# Minibinder design against a bacterial heme-binding protein

The target was a bacterial heme-binding protein, or possibly one domain of it.

Target sequence: MLDYKTLGLEEAQRVIDAVIAYAREIDHPGIAVCVVDKGGEIIALARMDGKAARFTRAAHRKAYTGAIFERDTKGVIKFWDGQAKQGHRGPTDWNDTMITTLPGGYVVCHGKDVVGGVGVAGGNQQFSDEAFAELAIEALGEGFRHRVDWEQGR

Starting binder: SLNRKVKVKKGDYTVTLEPSEENVFRARIITKDGERLLGLVHIVPKGFHFFHASKNKIVFVSLEELEKGKPEDPLVEAVREAVKELLSN

The predicted pose of the binder on its target:
Amino acid sequence: MLDYKTLGLEEAQRVIDAVIAYAREIDHPGIAVCVVDKGGEIIALARMDGKAARFTRAAHRKAYTGAIFERDTKGVIKFWDGQAKQGHRGPTDWNDTMITTLPGGYVVCHGKDVVGGVGVAGGNQQFSDEAFAELAIEALGEGFRHRVDWEQGR
Amino acid sequence: SLNRKVKVKKGDYTVTLEPSEENVFRARIITKDGERLLGLVHIVPKGFHFFHASKNKIVFVSLEELEKGKPEDPLVEAVREAVKELLSN
């Protein structure tokens, strides 16, 4: 029997409340935000009123990818480049349609443990999807962080 | 554009701003009693926003307030001094 750490509902709700409050504070057109557990399953997901429905799935895919690849979505490009040099075709060949390399997905770490992921879709030039994801990490509190790659986290 | 870390003492607070995303800084604040506070600073054309993570509170400081000060809130005043230091180049 194996025990592991994962994000829970209280953490997920704190993230969603913080990012939506900030989007409202800056009069942002709207975002979708998703928090997944260590296994990449949705704990909580929200889309602001008036935001197109496609952003819901985008936020989920970004959070999922961060949790499953144990790194931020922008770090998955380096992994893909290495696979492509060996003749692999990337996400299509991986047979997982949830994987995305679009920016705005963060792995959520607590200390050395990967505990889940957060994804944001609908950011703009003043406050990007990754800026919202950074705010999400801060809202989780002490000991939480994200990483682009294991080597960057030194 | 703003890609440097600053550390400022003001009143009972020591504020460190560390760069993150574009115009976004992680705020690390230590009180005189050793309490650690977390936050985020987002610099915009009209001033800056300060997210106080522990209180789930957002404060906006305009360009005018950045110059004049916000003495009524000592924590926000300390963060303002750190932002002024950051922008002083």
């Amino acid at each position: 029997m194996l025990d592991y750490k994962t994000l829970g509902l209280e953490e997920a709700q704190r993230v969603i409340d913080a990012v939506i409050a900030y989007a409202r504070e800056i009069d942002h057109p709207g975002i979708a935000v998703c928090v997944v557990d260590k296994g990449g399953e949705i704990i909580a997901l929200a889309r602001m009123d008036g935001k197109a429905a496609r952003f819901t799935r985008a936020a989920h895919r970004k959070a999922y990818t961060g949790a499953i690849f144990e790194r931020d979505t922008k770090g998955v490009i380096k992994f893909w480049d290495g696979q492509a040099k060996q003749g692999h075709r990337g996400p299509t060949d991986w047979n997982d349609t949830m994987i995305t390399t679009l920016p705005g997905g963060y792995v959520v770490c607590h200390g050395k443990d990967v505990v889940g992921g957060v994804g944001v879709a609908g950011g703009n030039q003043q406050f990007s999807d990754e800026a919202f994801a950074e705010l999400a990490i801060e809202a989780l509190g002490e000991g939480f962080r994200h990483r682009v790659d294991w080597e960057q986290g030194r | 554009s703003l890609n440097r870390k600053v550390k400022v003492k003001k009143g009972d607070y020591t504020v460190t701003l560390e760069p993150s995303e574009e115009n976004v800084f992680r705020a690390r604040i230590i009180t005189k009693d050793g309490e650690r506070l977390l936050g985020l600073v987002h610099i915009v054309p009209k001033g800056f926003h300060f997210f106080h993570a522990s209180k789930n509170k957002i404060v906006f400081v305009s360009l005018e307030e950045l110059e004049k000060g916000k003495p009524e809130d000592p924590l926000v005043e300390a963060v303002r001094e750190a932002v002024k230091e950051l922008l002083s180049n």

All structures and binding outcomes here were predicted computationally, not measured.

## Round 1

The binder's Pro45 was changed to Phe and Ile58 to Thr. Pro45, in a loop, had grazed target Gln126, while Ile58, on strand 6, had rested against target Ala21, Tyr22 and Glu25. With both swaps in place, the binder was predicted to bind far better, and it became the running best.

Phe45 made no lasting contact, and Thr58 kept only Tyr22. Binder Ala53 and Asn56 both reached target Arg14, suggesting a better seating of that edge, though neither swap could be credited alone.

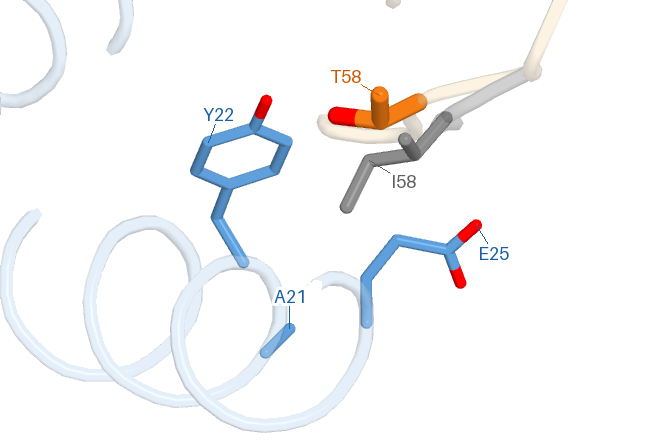
Ile58 to Thr beside target Ala21, Tyr22 and Glu25, with the old side chain gray, the new one orange and target residues blue. Only one of the repeated predictions is pictured each time, with dashes for its possible hydrogen bonds; a bond that most other predictions lack is treated as absent in the text.

## Round 2

This round combined Glu21 to Asn, on strand 2, with Phe51 to Lys, on strand 5. Glu21 had hydrogen-bonded to target Tyr106 and lain against Ala131 and the like-charged Glu130. Phe51 had contacted target Ala18, Leu135, Glu138 and Ala139. Predicted affinity fell sharply, and the pair was discarded.

No reliable bound arrangement emerged. Putting a charge into a largely hydrophobic patch was a plausible cause, but the Glu21 swap may have contributed.

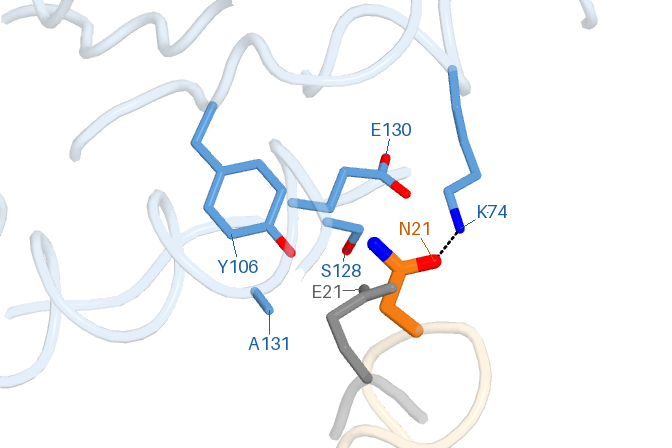
Glu21 to Asn with target Lys74, Tyr106, Ser128, Glu130 and Ala131.

## Round 3

Asn56, on strand 6, had leaned on target Arg14. When Asn56 to Asp was introduced into the running best, modelled binding was greatly weakened, and the swap was dropped.

Asp56 lost Arg14 and only brushed Ala18, although binder Glu21 gained a salt bridge to target Lys74. The new carboxylate may have been repelled by nearby target Asp17.

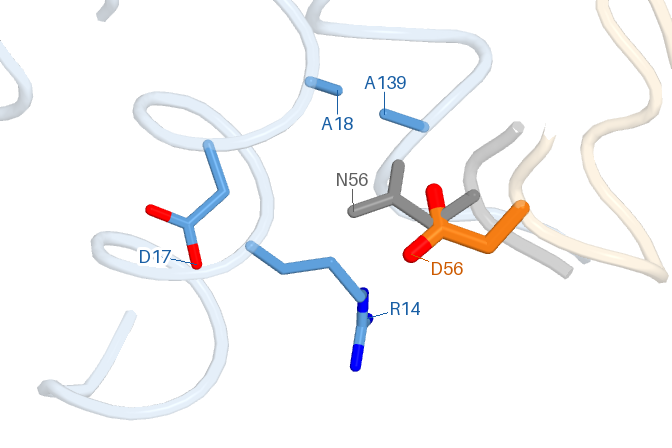
Asn56 to Asp with target Arg14, Asp17, Ala18 and Ala139.

## Round 4

Arg36 to Phe replaced a strand 4 residue that had formed a salt bridge with target Glu142. Predicted recognition of the target was poorer than in the running best, so Arg stayed.

The ring scarcely reached Glu142. Losing the charge pair probably accounted for the decline.

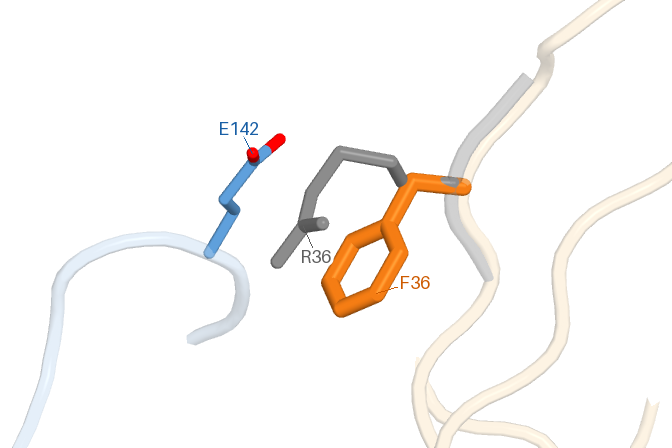
Arg36 to Phe beside target Glu142.

## Round 5

Ser54 to Glu altered a loop residue that had lightly touched target Arg14. The swap impaired computed binding and was not kept.

Glu54 formed no salt bridge or other steady contact, and binder Asn56 shifted from target Arg14 to Ala18. These small changes did not clearly explain the loss.

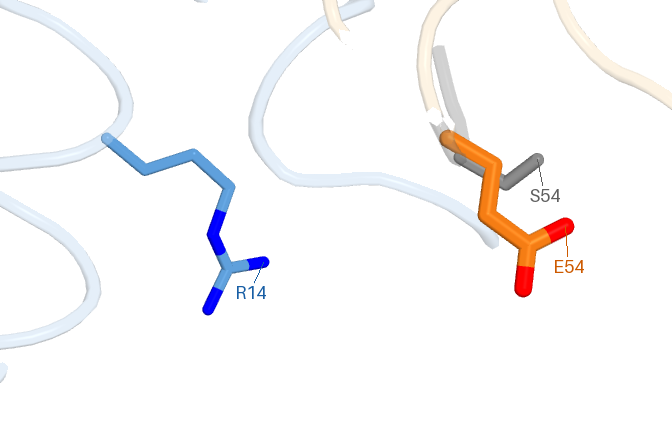
Ser54 to Glu near target Arg14.

## Round 6

Val24 to Ile, on strand 3, was paired with Gly39 to Arg, on strand 4. Val24 had sat against target Phe127, and Gly39 had just reached target Glu138. Judged against the running best, the predicted effect was a large reduction in binding, and both were rejected.

Ile24 kept Phe127, while Arg39 still only skimmed Glu138. Binder Arg28 lost its salt bridge to Glu138, and binder Ser20 and Glu21 lost packing against target Glu134 and Ala131, respectively. Added bulk at either site may have displaced the sheet.

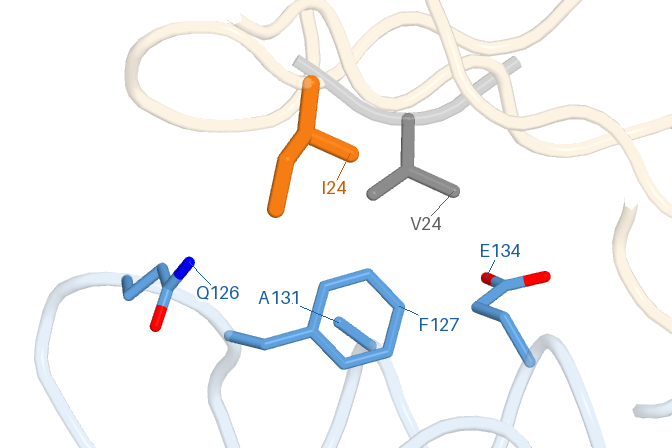
Val24 to Ile with target Gln126, Phe127, Ala131 and Glu134.

## Round 7

The swaps were His49 to Phe, on strand 5, and Val61 to Leu, on strand 6. His49 had contacted target Tyr22, Glu25 and Ile26, whereas Val61 had no regular partner. With these in place, the binder was expected to bind worse, and the running best stood.

Phe49 kept Tyr22 and Ile26 but lost Glu25, and Leu61 stayed off the target. Among other shifts, binder His42 stopped packing against Tyr22. A nonpolar ring may have suited the acidic Glu25 poorly, though Leu61 could have acted indirectly.

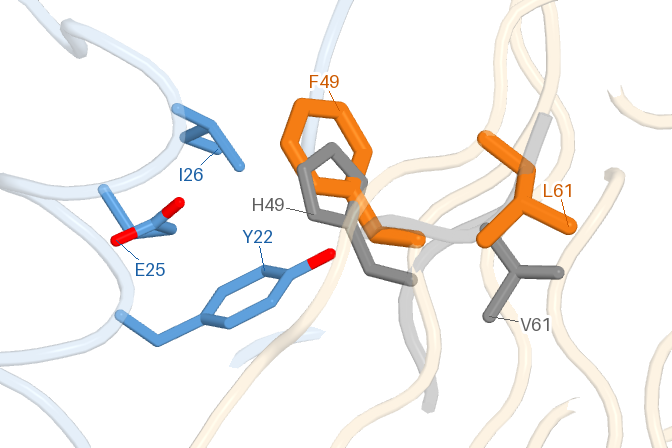
His49 to Phe and Val61 to Leu, with target Tyr22, Glu25 and Ile26.

## Round 8

Leu38 to Gln changed a strand 4 residue that had lain against target Gly141 and Glu142. Predicted affinity went up, and this variant became the running best.

Gln38 still touched Gly141 and now hydrogen-bonded to the backbone of Glu138, Gly141 and Glu142, as well as the Glu138 side chain. Its amide probably satisfied exposed polar groups at the end of the target helix, which leucine could not do. That apparently outweighed losses elsewhere, including the hydrogen bond from binder Glu21 to target Tyr106.

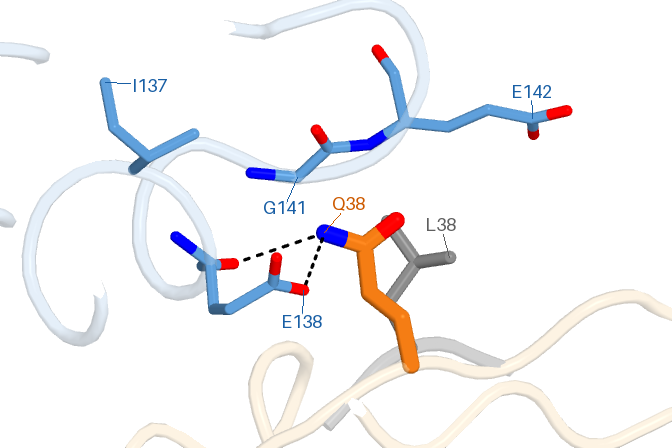
Leu38 to Gln with target Ile137, Glu138, Gly141 and Glu142.

## Round 9

The backbone of loop residue Ala53 had hydrogen-bonded to target Arg14. When Ala53 to Trp was introduced, modelled binding weakened, so Ala was retained.

Trp53 preserved that bond, added one to the backbone of target Ala139, and covered Ala139, Leu140 and Gly141. The extra contacts left the decline unexplained, although the large ring may have strained the loop.

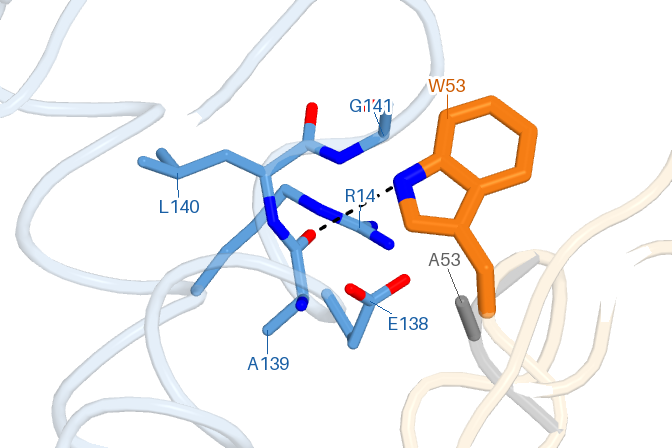
Ala53 to Trp with target Arg14, Glu138, Ala139, Leu140 and Gly141.

## Round 10

Thr58 to Val altered the strand 6 residue resting on target Tyr22. Computed recognition was poorer than in the running best, and Thr remained.

Val58 touched both Tyr22 and Glu25. Since Val and Thr are similar in shape, the result suggested that a hydroxyl suited this partly polar edge better than a methyl, although no Thr58 hydrogen bond to the target was seen.

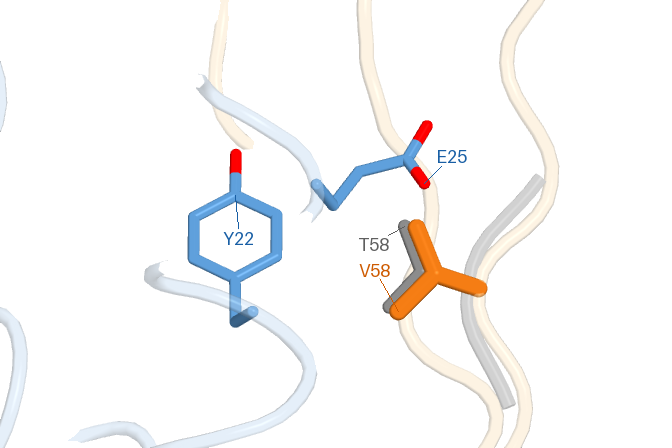
Thr58 to Val beside target Tyr22 and Glu25.

## Round 11

Arg36 to Lys was combined with His49 to Tyr. Arg36 had paired with target Glu142, and His49 had contacted target Tyr22, Glu25 and Ile26. Together the swaps left predicted binding about the same, and neither was carried forward.

Lys36 kept the salt bridge, and Tyr49 kept the histidine's partners, with mixed gains and losses elsewhere. Retaining a positive charge and a polar ring probably preserved what mattered, though opposing effects could have cancelled.

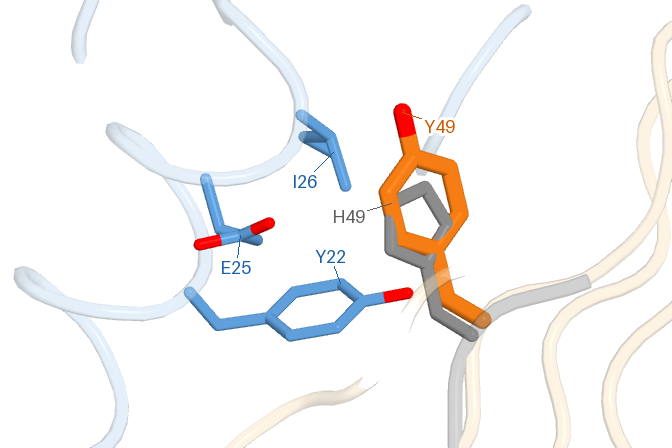
His49 to Tyr with target Tyr22, Glu25 and Ile26.

## Round 12

Arg36 to Lys was next paired with Thr58 to Gly, at the residues contacting target Glu142 and Tyr22, respectively. Against the running best, the computed effect was a large reduction in binding, and the pair was set aside.

Lys36 again held the salt bridge, but Gly58 lost Tyr22 and merely grazed Glu25. Binder His42 also lost its packing against Tyr22, and binder His49 lost Glu25. Given round 11, glycine was the likelier cause, since it removes a side chain and tends to destabilize strands.

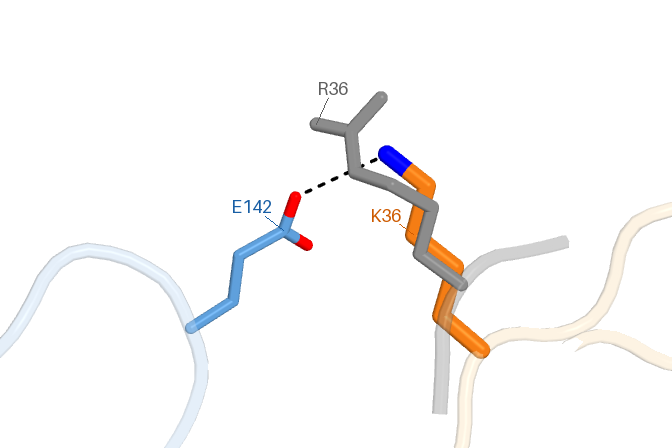
Arg36 to Lys beside target Glu142.

## Round 13

Asn56 to Met replaced a residue that by now touched only target Ala18. With this swap in place, the binder was predicted to bind better, and it became the running best.

Met56 stretched across target Arg14, Asp17 and Ala18. A long, uncharged side chain could probably cover this helix face without the repulsion suspected for Asp in round 3.

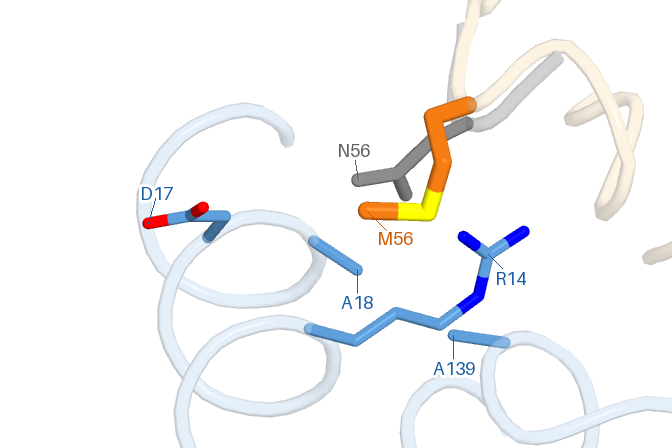
Asn56 to Met with target Arg14, Asp17, Ala18 and Ala139.

## Round 14

Arg28 to Glu reversed the charge of a strand 3 residue that had formed a salt bridge with target Glu138. Predicted affinity went down, and Arg was kept.

Glu28 found no stable partner, and the bridge from binder Arg36 to target Glu142 also disappeared. The acidic target surface likely repelled the new carboxylate.

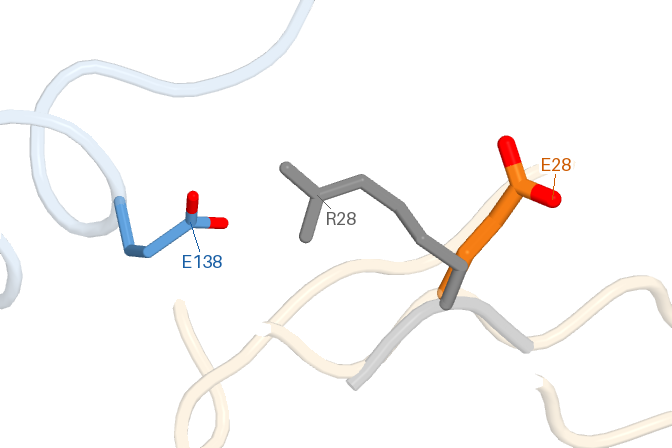
Arg28 to Glu near target Glu138.

## Round 15

Gln38 to Leu restored the starting residue at a site that had hydrogen-bonded to target Glu138, Gly141 and Glu142. When it was introduced into the running best, modelled binding weakened, so Gln stayed.

Leu38 lay against Gly141 and Glu142 without hydrogen bonds, supporting the inference from round 8 that this site preferred an amide.

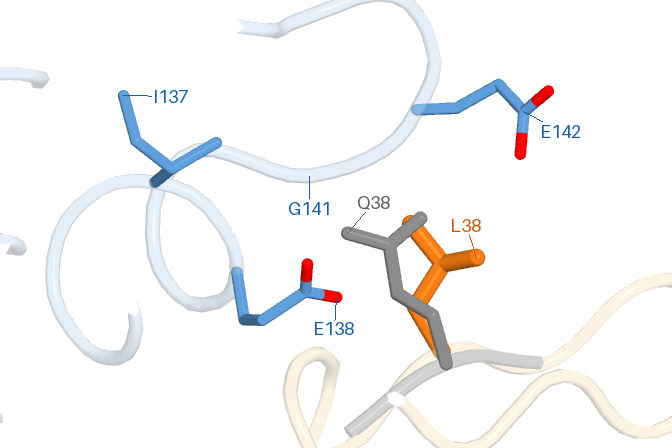
Gln38 to Leu with target Ile137, Glu138, Gly141 and Glu142.

## The resulting design

The best design overall came from round 13 and carried Leu38 to Gln, Pro45 to Phe, Asn56 to Met and Ile58 to Thr. It was predicted to bind far better than the start, with a confidently modelled interface.

Final binder: SLNRKVKVKKGDYTVTLEPSEENVFRARIITKDGERLQGLVHIVFKGFHFFHASKMKTVFVSLEELEKGKPEDPLVEAVREAVKELLSN

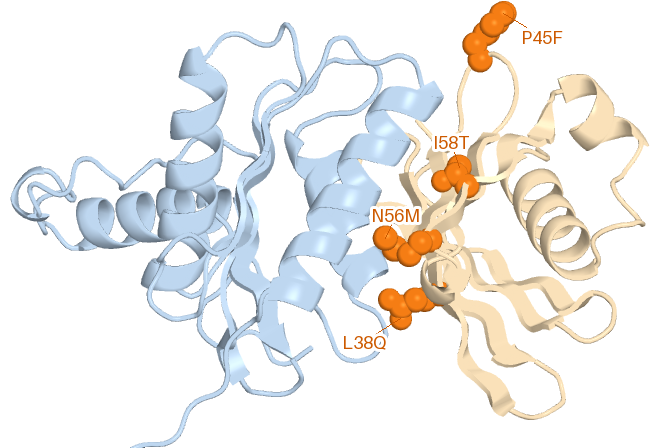
The final complex, with the target pale blue, the binder pale orange and side chains that differ from the start as orange spheres.

## What this target wants

Along the target's acidic stretch, the predictions favored positive charges at binder positions 28 and 36, facing Glu138 and Glu142, and a hydrogen-bonding Gln at 38. Binder Ser20 and Arg26 engaged target Glu134 but were never varied.

The modelled hydrophobic center placed binder Phe51 against target Ala18, Leu135 and Ala139, binder Leu40 against Leu135, and binder Val24 against Phe127. Around target Tyr22, the predictions favored Thr at binder position 58 and appeared to prefer a polar ring at 49, alongside the untested His42. Near target Arg14, they favored a long, neutral Met at 56 and a small Ala at 53.

They disfavored acidic side chains at binder positions 28, 54 and 56, Phe at 36, Leu at 38, Trp at 53 and Val at 58. Lys51, Arg39 and Gly58 were also suspect, though each was tried only alongside another swap. Extra contact alone did not guarantee better predicted binding.